Mutating a nanobody against a Thermofilum DUF504 protein

The starting design is a nanobody modelled with all three CDR loops against its target, a DUF504 domain-containing protein from Thermofilum sp. All structures and binding effects here are computed, not measured, and may be mistaken.

Target: MPSNPLRDLFNRILWDPSIDPSEIIVCYVSRGAPGDREEFYGAQILKVWSRGVDVNIGGKRKYVPFHRIILVKNVKKGKILFKSPRLV

Starting binder: QVQLVESGGGLVQAGGSLRLSCAASGSISILLWMGWYRQAPGKERELVAAILSNGDSTYYADSVKGRFTISRDNAKNTVYLQMNSLKPEDTAVYYCAAKAKIGVKSYWGQGTQVTVSS

Predicted starting complex, target first:
Amino acid sequence: MPSNPLRDLFNRILWDPSIDPSEIIVCYVSRGAPGDREEFYGAQILKVWSRGVDVNIGGKRKYVPFHRIILVKNVKKGKILFKSPRLV
Amino acid sequence: QVQLVESGGGLVQAGGSLRLSCAASGSISILLWMGWYRQAPGKERELVAAILSNGDSTYYADSVKGRFTISRDNAKNTVYLQMNSLKPEDTAVYYCAAKAKIGVKSYWGQGTQVTVSS
Repeated sequence: MPSNPLRDLFNRILWDPSIDPSEIIVCYVSRGAPGDREEFYGAQILKVWSRGVDVNIGGKRKYVPFHRIILVKNVKKGKILFKSPRLV
Repeated sequence: QVQLVESGGGLVQAGGSLRLSCAASGSISILLWMGWYRQAPGKERELVAAILSNGDSTYYADSVKGRFTISRDNAKNTVYLQMNSLKPEDTAVYYCAAKAKIGVKSYWGQGTQVTVSS
């Protein structure tokens, strides 16, 4: 069964006890935001779906599809965990 | 600071059911998830099931999917593990566990024995 790399990554961020979710930043395309981009931390993830995640942003649930995700990185360790192959 | 208190373990026949409870107290707003680990003699501790504190996402180990259900009662700050269709290989000490939102800090209960006889 093929797995989506982002689904597997977000599941690891949630359930791997060695990962600090507050160190994980996710950048995604968001029309209307400065630079058409927004961020959330791994600790804001509410649910991992097959093709996206629900996140808590400002007390509201927001669905972010995987295809909008540009970058996932551990900001404390300076390590990129995912980078979109697209330039945008 | 978080304290976890487990209950509900015991001896049960194969095919039977048990329900574990874990009540959390203290600074519970710092928790990302609560769940259950188990450890059988001579085996490594494994994460069995977990549920997010502020979401509805759950995790289950493959060995328990379809048989175990984790749930949360927010009014009581309590997490339950409903264990159905129990097998002798489910015999272990079950530990309630919680993980903090920040850092890799984990909190642990005292453990409760579950014994499934054939």

Numbering runs sequentially along each chain, without an antibody scheme. The binder's W33, A50, L52 and Y59 gather around target W15, and W33 hydrogen-bonds to the backbone of target L14. CDR2 meets a target strand at L46 and K47, while CDR3 covers the target loop from P17 to D20. Each mutant is made from, and compared with, the best binder so far, called the template.

Q: If L52Y+S57D were the only difference from the template, would binding remain the same?

A: No, predicted binding decreases. In CDR2, L52 rests against target L14, W15 and L46, while S57 makes a backbone hydrogen bond with target L46. The mutant cannot be placed reliably. Tyrosine may be too bulky there, but this pair alone cannot assign blame.

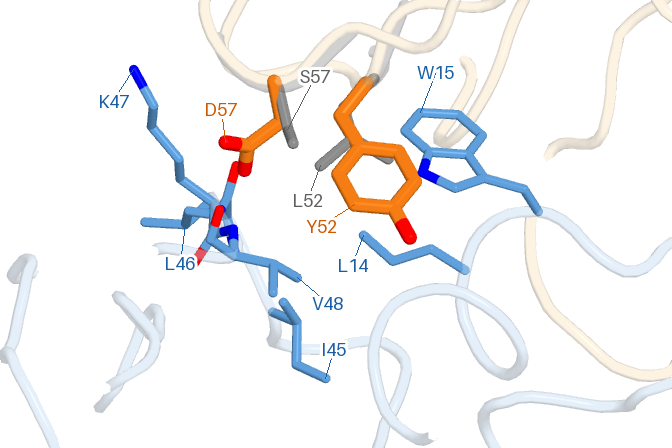
L52Y+S57D overlaid on the template's pose near target L14, W15 and L46, with old side chains gray, new ones orange and target residues blue. The close-ups each come from a single predicted structure, whose polar contacts are dashed; only those that persist from model to model count as bonds in the text.

Q: Does S57D alone make the association less stable?

A: No, the modelled association becomes more stable, and this mutant becomes the template. D57 keeps serine's contacts with target L46 and K47, and adds packing against target W15 and a hydrogen bond to the target V48 backbone. This probably fastens CDR2 to the strand, and it points to L52Y as the cause of the previous loss.

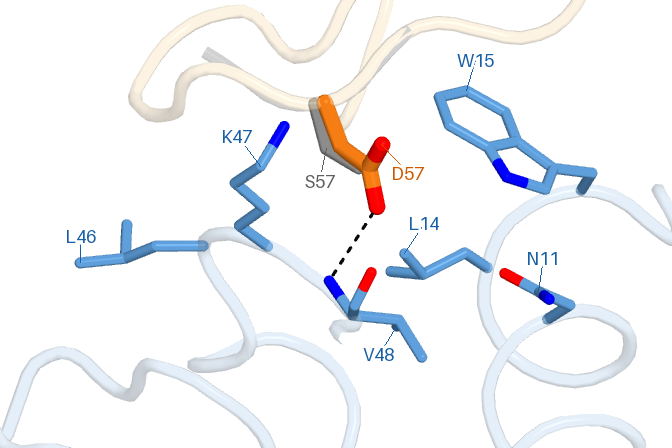
S57D beside target W15, L46, K47 and V48.

Q: Is it correct that K101L+I102V+S106V outperforms the template?

A: Yes, by a large predicted margin, and all three CDR3 mutations are carried forward. Like the lysine before it, L101 only grazes target D20, P21, S22 and A43. V102 still meets target S22, V106 newly brushes target P17, and binder K99 loses a hydrogen bond to that proline's backbone. A more hydrophobic rim may help, but these small shifts neither explain the size of the gain nor single out one mutation.

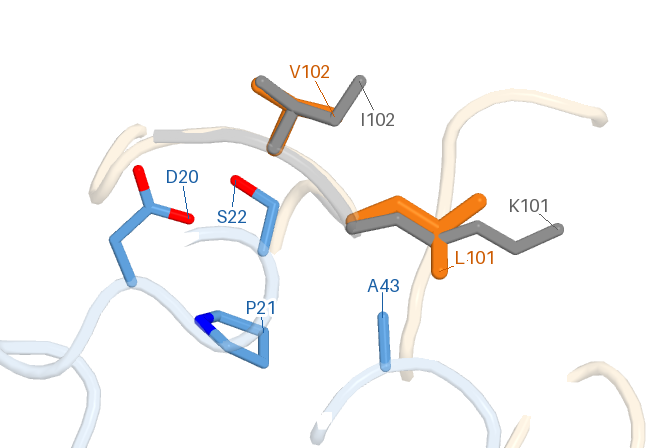
K101L and I102V near target D20, P21, S22 and A43.

Q: True or false: D56E+D57S would boost affinity.

A: False; predicted affinity goes down. In CDR2, D56 has a backbone hydrogen bond with target L46 and a salt bridge with target R61. The longer E56 keeps the charge but holds neither. S57 retains only the contact with target W15, so the pair appears to loosen the grip on the strand.

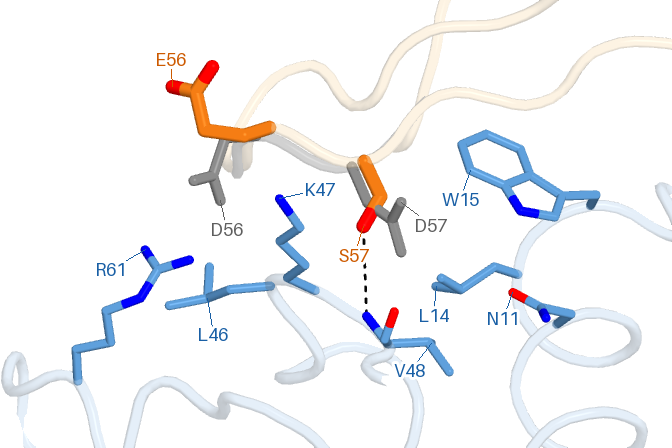
D56E+D57S with target W15, L46, V48 and R61.

Q: Suppose L32F were introduced. What would happen to binding?

A: It is predicted to improve, and F32 joins the template. In CDR1, leucine hardly reaches target L14, P21 and A43, whereas phenylalanine sits against all three. The larger ring seems to fill spare room on this nonpolar patch. Binder D57 also gains contact with target L14.

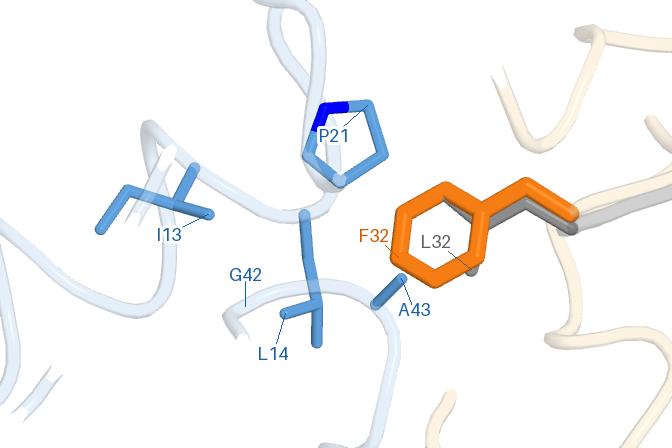
L32F beside target L14, P21 and A43.

Q: Does I30S+N54R bind less well than the template?

A: No, it is predicted to bind better, and both mutations are kept. Position 30 in CDR1 has no lasting target contact as either residue, and position 54 in CDR2 only skims target L46 before and after. The contacts leave this gain unexplained.

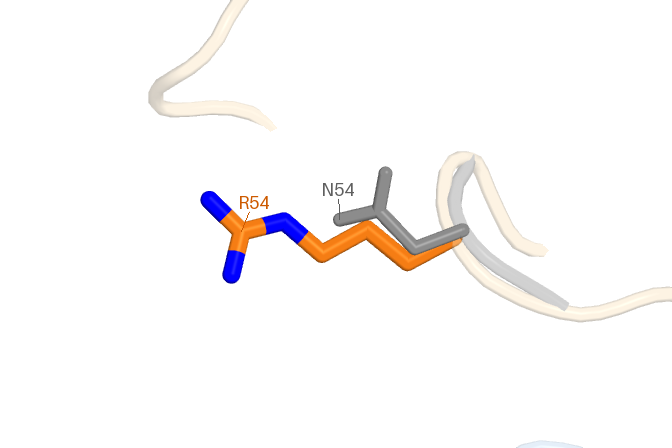
N54R, with no target residue near enough to be drawn.

Q: With L52E as the only change, would binding stay the same?

A: No, computed binding falls sharply. Leucine's packing against target L14, W15 and L46 gives way to a complex with no dependable pose. Burying a carboxylate among these nonpolar side chains is probably costly, since it sheds water without gaining a partner.

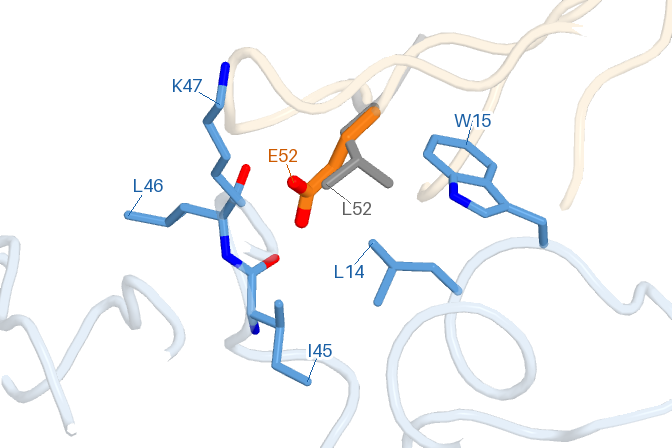
L52E overlaid on the template's pose near target L14, W15 and L46.

Q: Does D57S+L101I+V104T destabilize the association?

A: Yes, the modelled association is less stable. S57 still meets target L46 and K47 but loses target L14, W15 and V48. In CDR3, I101 stays peripheral, while the more polar T104 keeps target S18 and loses valine's contacts with target I19 and D20. Reversing the helpful S57D probably contributes, and V104T may too.

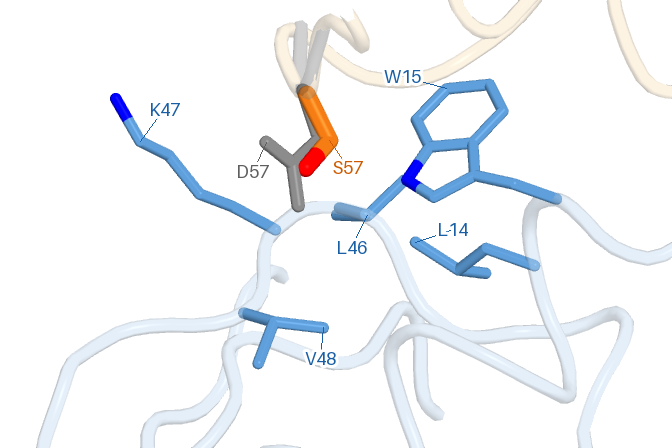
D57S with target L14, W15, L46, K47 and V48.

Q: Is it fair to say that G55S outperforms the template?

A: No, it is predicted to underperform. In CDR2, glycine only brushes target L46, while serine packs against it and hydrogen-bonds to its backbone. However, binder D56 loses its bonds to target L46 and R61, and binder D57 loses target L14. Glycine's flexibility may allow the loop shape these neighbours need.

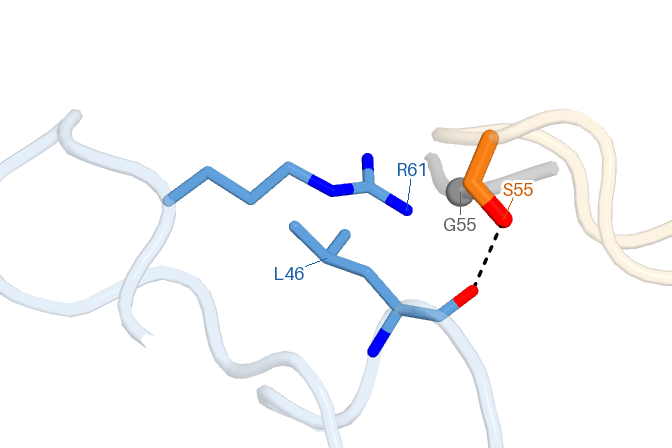
G55S near target L46 and R61.

Q: True or false: A50G+G55A would raise affinity.

A: False; predicted affinity drops steeply. Without its methyl group, position 50 scarcely reaches target W15. A55 gains packing against target L46, but binder D56 loses its backbone bond there, and binder L52 and D57 both lose target L14. A small cavity and a strained CDR2 could each contribute.

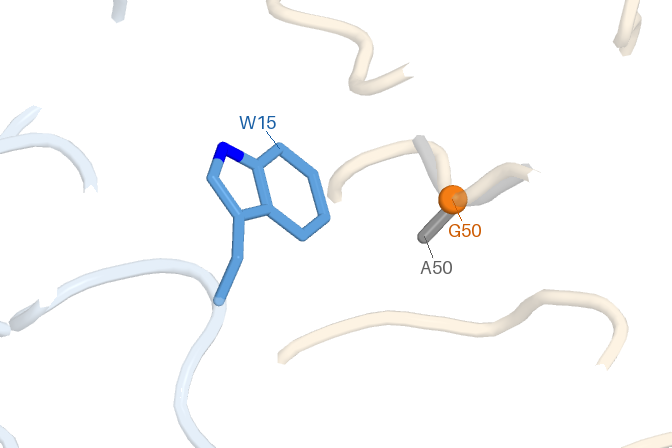
A50G beside target W15.

Q: Suppose V102I were introduced. How would binding respond?

A: Little change is predicted, and the template keeps V102. Both branched side chains make only glancing contact with target D20 and S22, so the extra carbon at this edge of CDR3 seems to have little to do.

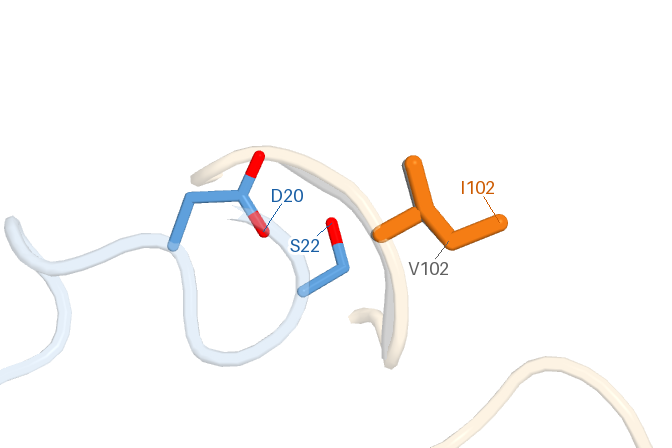
V102I near target D20 and S22.

Q: Does Y59H bind less well than the template?

A: No, it is expected to bind about as well, and Y59 stays. Either ring at this CDR2 position lies against target W15, suggesting that a flat surface matters more than tyrosine's hydroxyl.

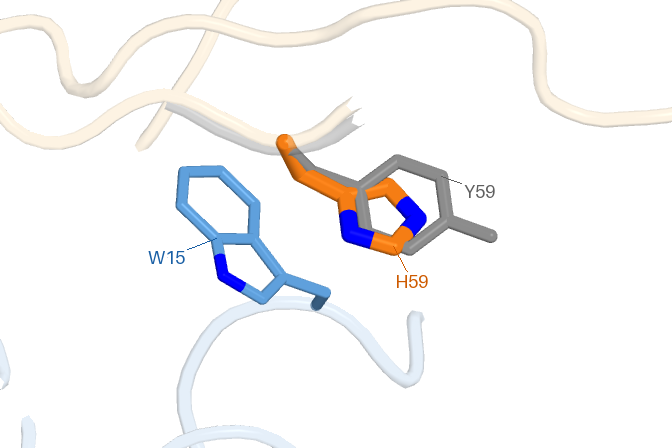
Y59H beside target W15.

Q: If K99M were the only difference, would binding be unchanged?

A: No, predicted binding decreases greatly. K99 in CDR3 leans on target P17 and hydrogen-bonds to the target I19 backbone, whereas the mutant has no trustworthy placement. Methionine is similarly long but lacks the charged amino group, which probably anchors this loop.

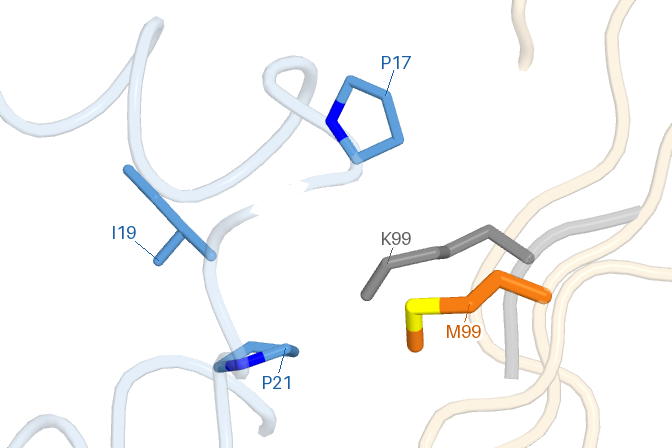
K99M overlaid on the template's pose near target P17, I19 and P21.

Q: Does G55D+V106A make the association less stable?

A: Yes, far less stable in the prediction. G55 and V106 lightly touch target L46 and P17 respectively, and the mutant's contacts are too uncertain to read. The loss fits the idea that CDR2 needs its glycine, although V106A may share the blame.

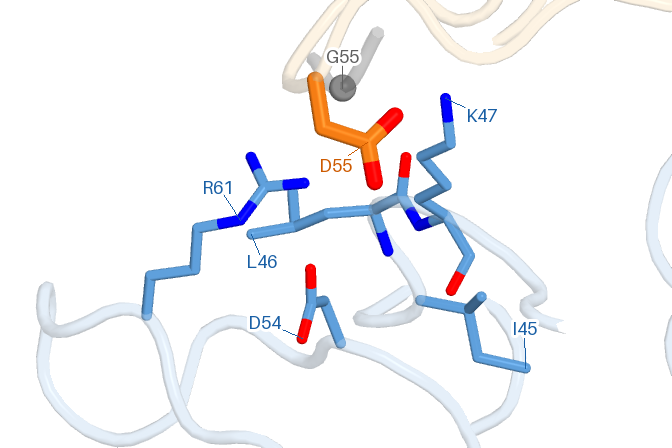
G55D overlaid on the template's pose near target L46, D54 and R61.

Q: Is it correct that L52P+L101Y+V104F outperforms the template?

A: No, its predicted binding is much weaker, and no reliable pose emerges. Proline removes the leucine that meets target L14, W15 and L46, and may distort CDR2. The new CDR3 rings could also crowd the region around target D20, which L101 grazes and V104 rests on. These effects cannot be separated.

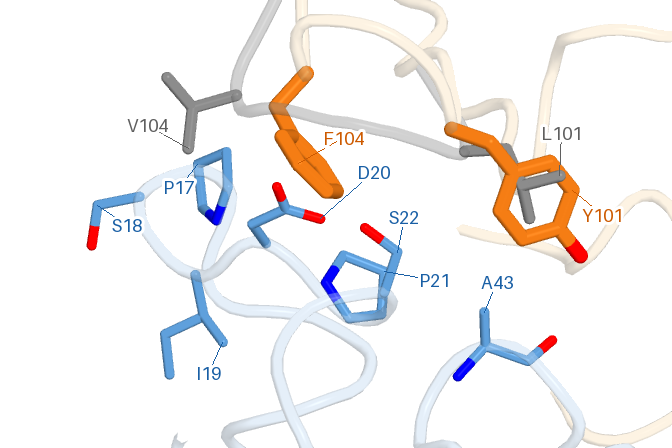
L101Y and V104F overlaid on the template's pose near target P17 through S22 and A43.

Q: True or false: A50M would increase affinity.

A: False; computed affinity goes down. Both residues contact target W15 from CDR2, and binder K99 even regains its hydrogen bond to the target P17 backbone. The contacts do not explain the loss, though methionine may be too large for the space.

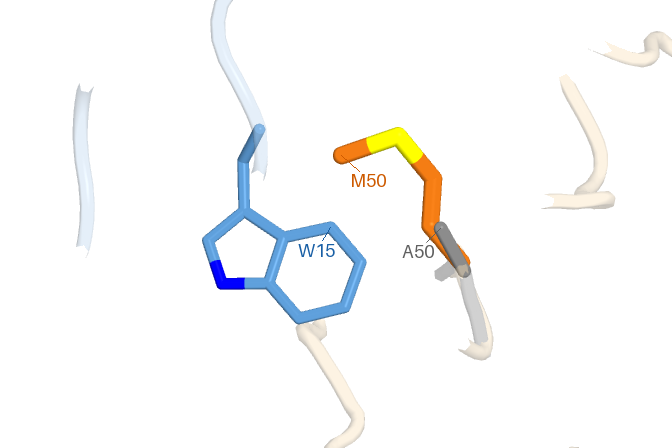
A50M beside target W15.

The best design overall carries I30S+L32F+N54R+S57D+K101L+I102V+S106V. It is predicted to bind far better than the start, with a confidently modelled interface.

Final binder: QVQLVESGGGLVQAGGSLRLSCAASGSISSLFWMGWYRQAPGKERELVAAILSRGDDTYYADSVKGRFTISRDNAKNTVYLQMNSLKPEDTAVYYCAAKALVGVKVYWGQGTQVTVSS

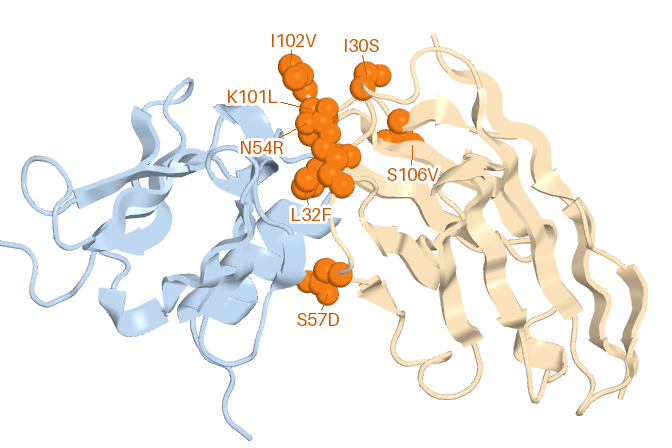
The final complex, with the target pale blue, the binder pale orange and side chains that differ from the start as orange spheres.

The predictions favor a close, largely nonpolar fit around target L14 and W15. The binder supplies it with phenylalanine at 32, tryptophan at 33 (never varied), alanine at 50, leucine at 52, and tyrosine or histidine at 59. Along the target strand, they favor binder G55 followed by D56 and D57, which bond to the target backbone, with D56 also pairing with target R61. Over the target loop, they favor the hydrogen bond from binder K99 and packing by V104, alongside the backbone bond from G103 to target D20. Binder L101 and V106 are favored as part of a group, and position 102 accepts valine or isoleucine.

The predictions argue against charge at binder position 52, and probably tyrosine or proline there too. They also discourage methionine at 50 or 99, serine at 57, and replacing G55, even where the replacement gains a contact of its own.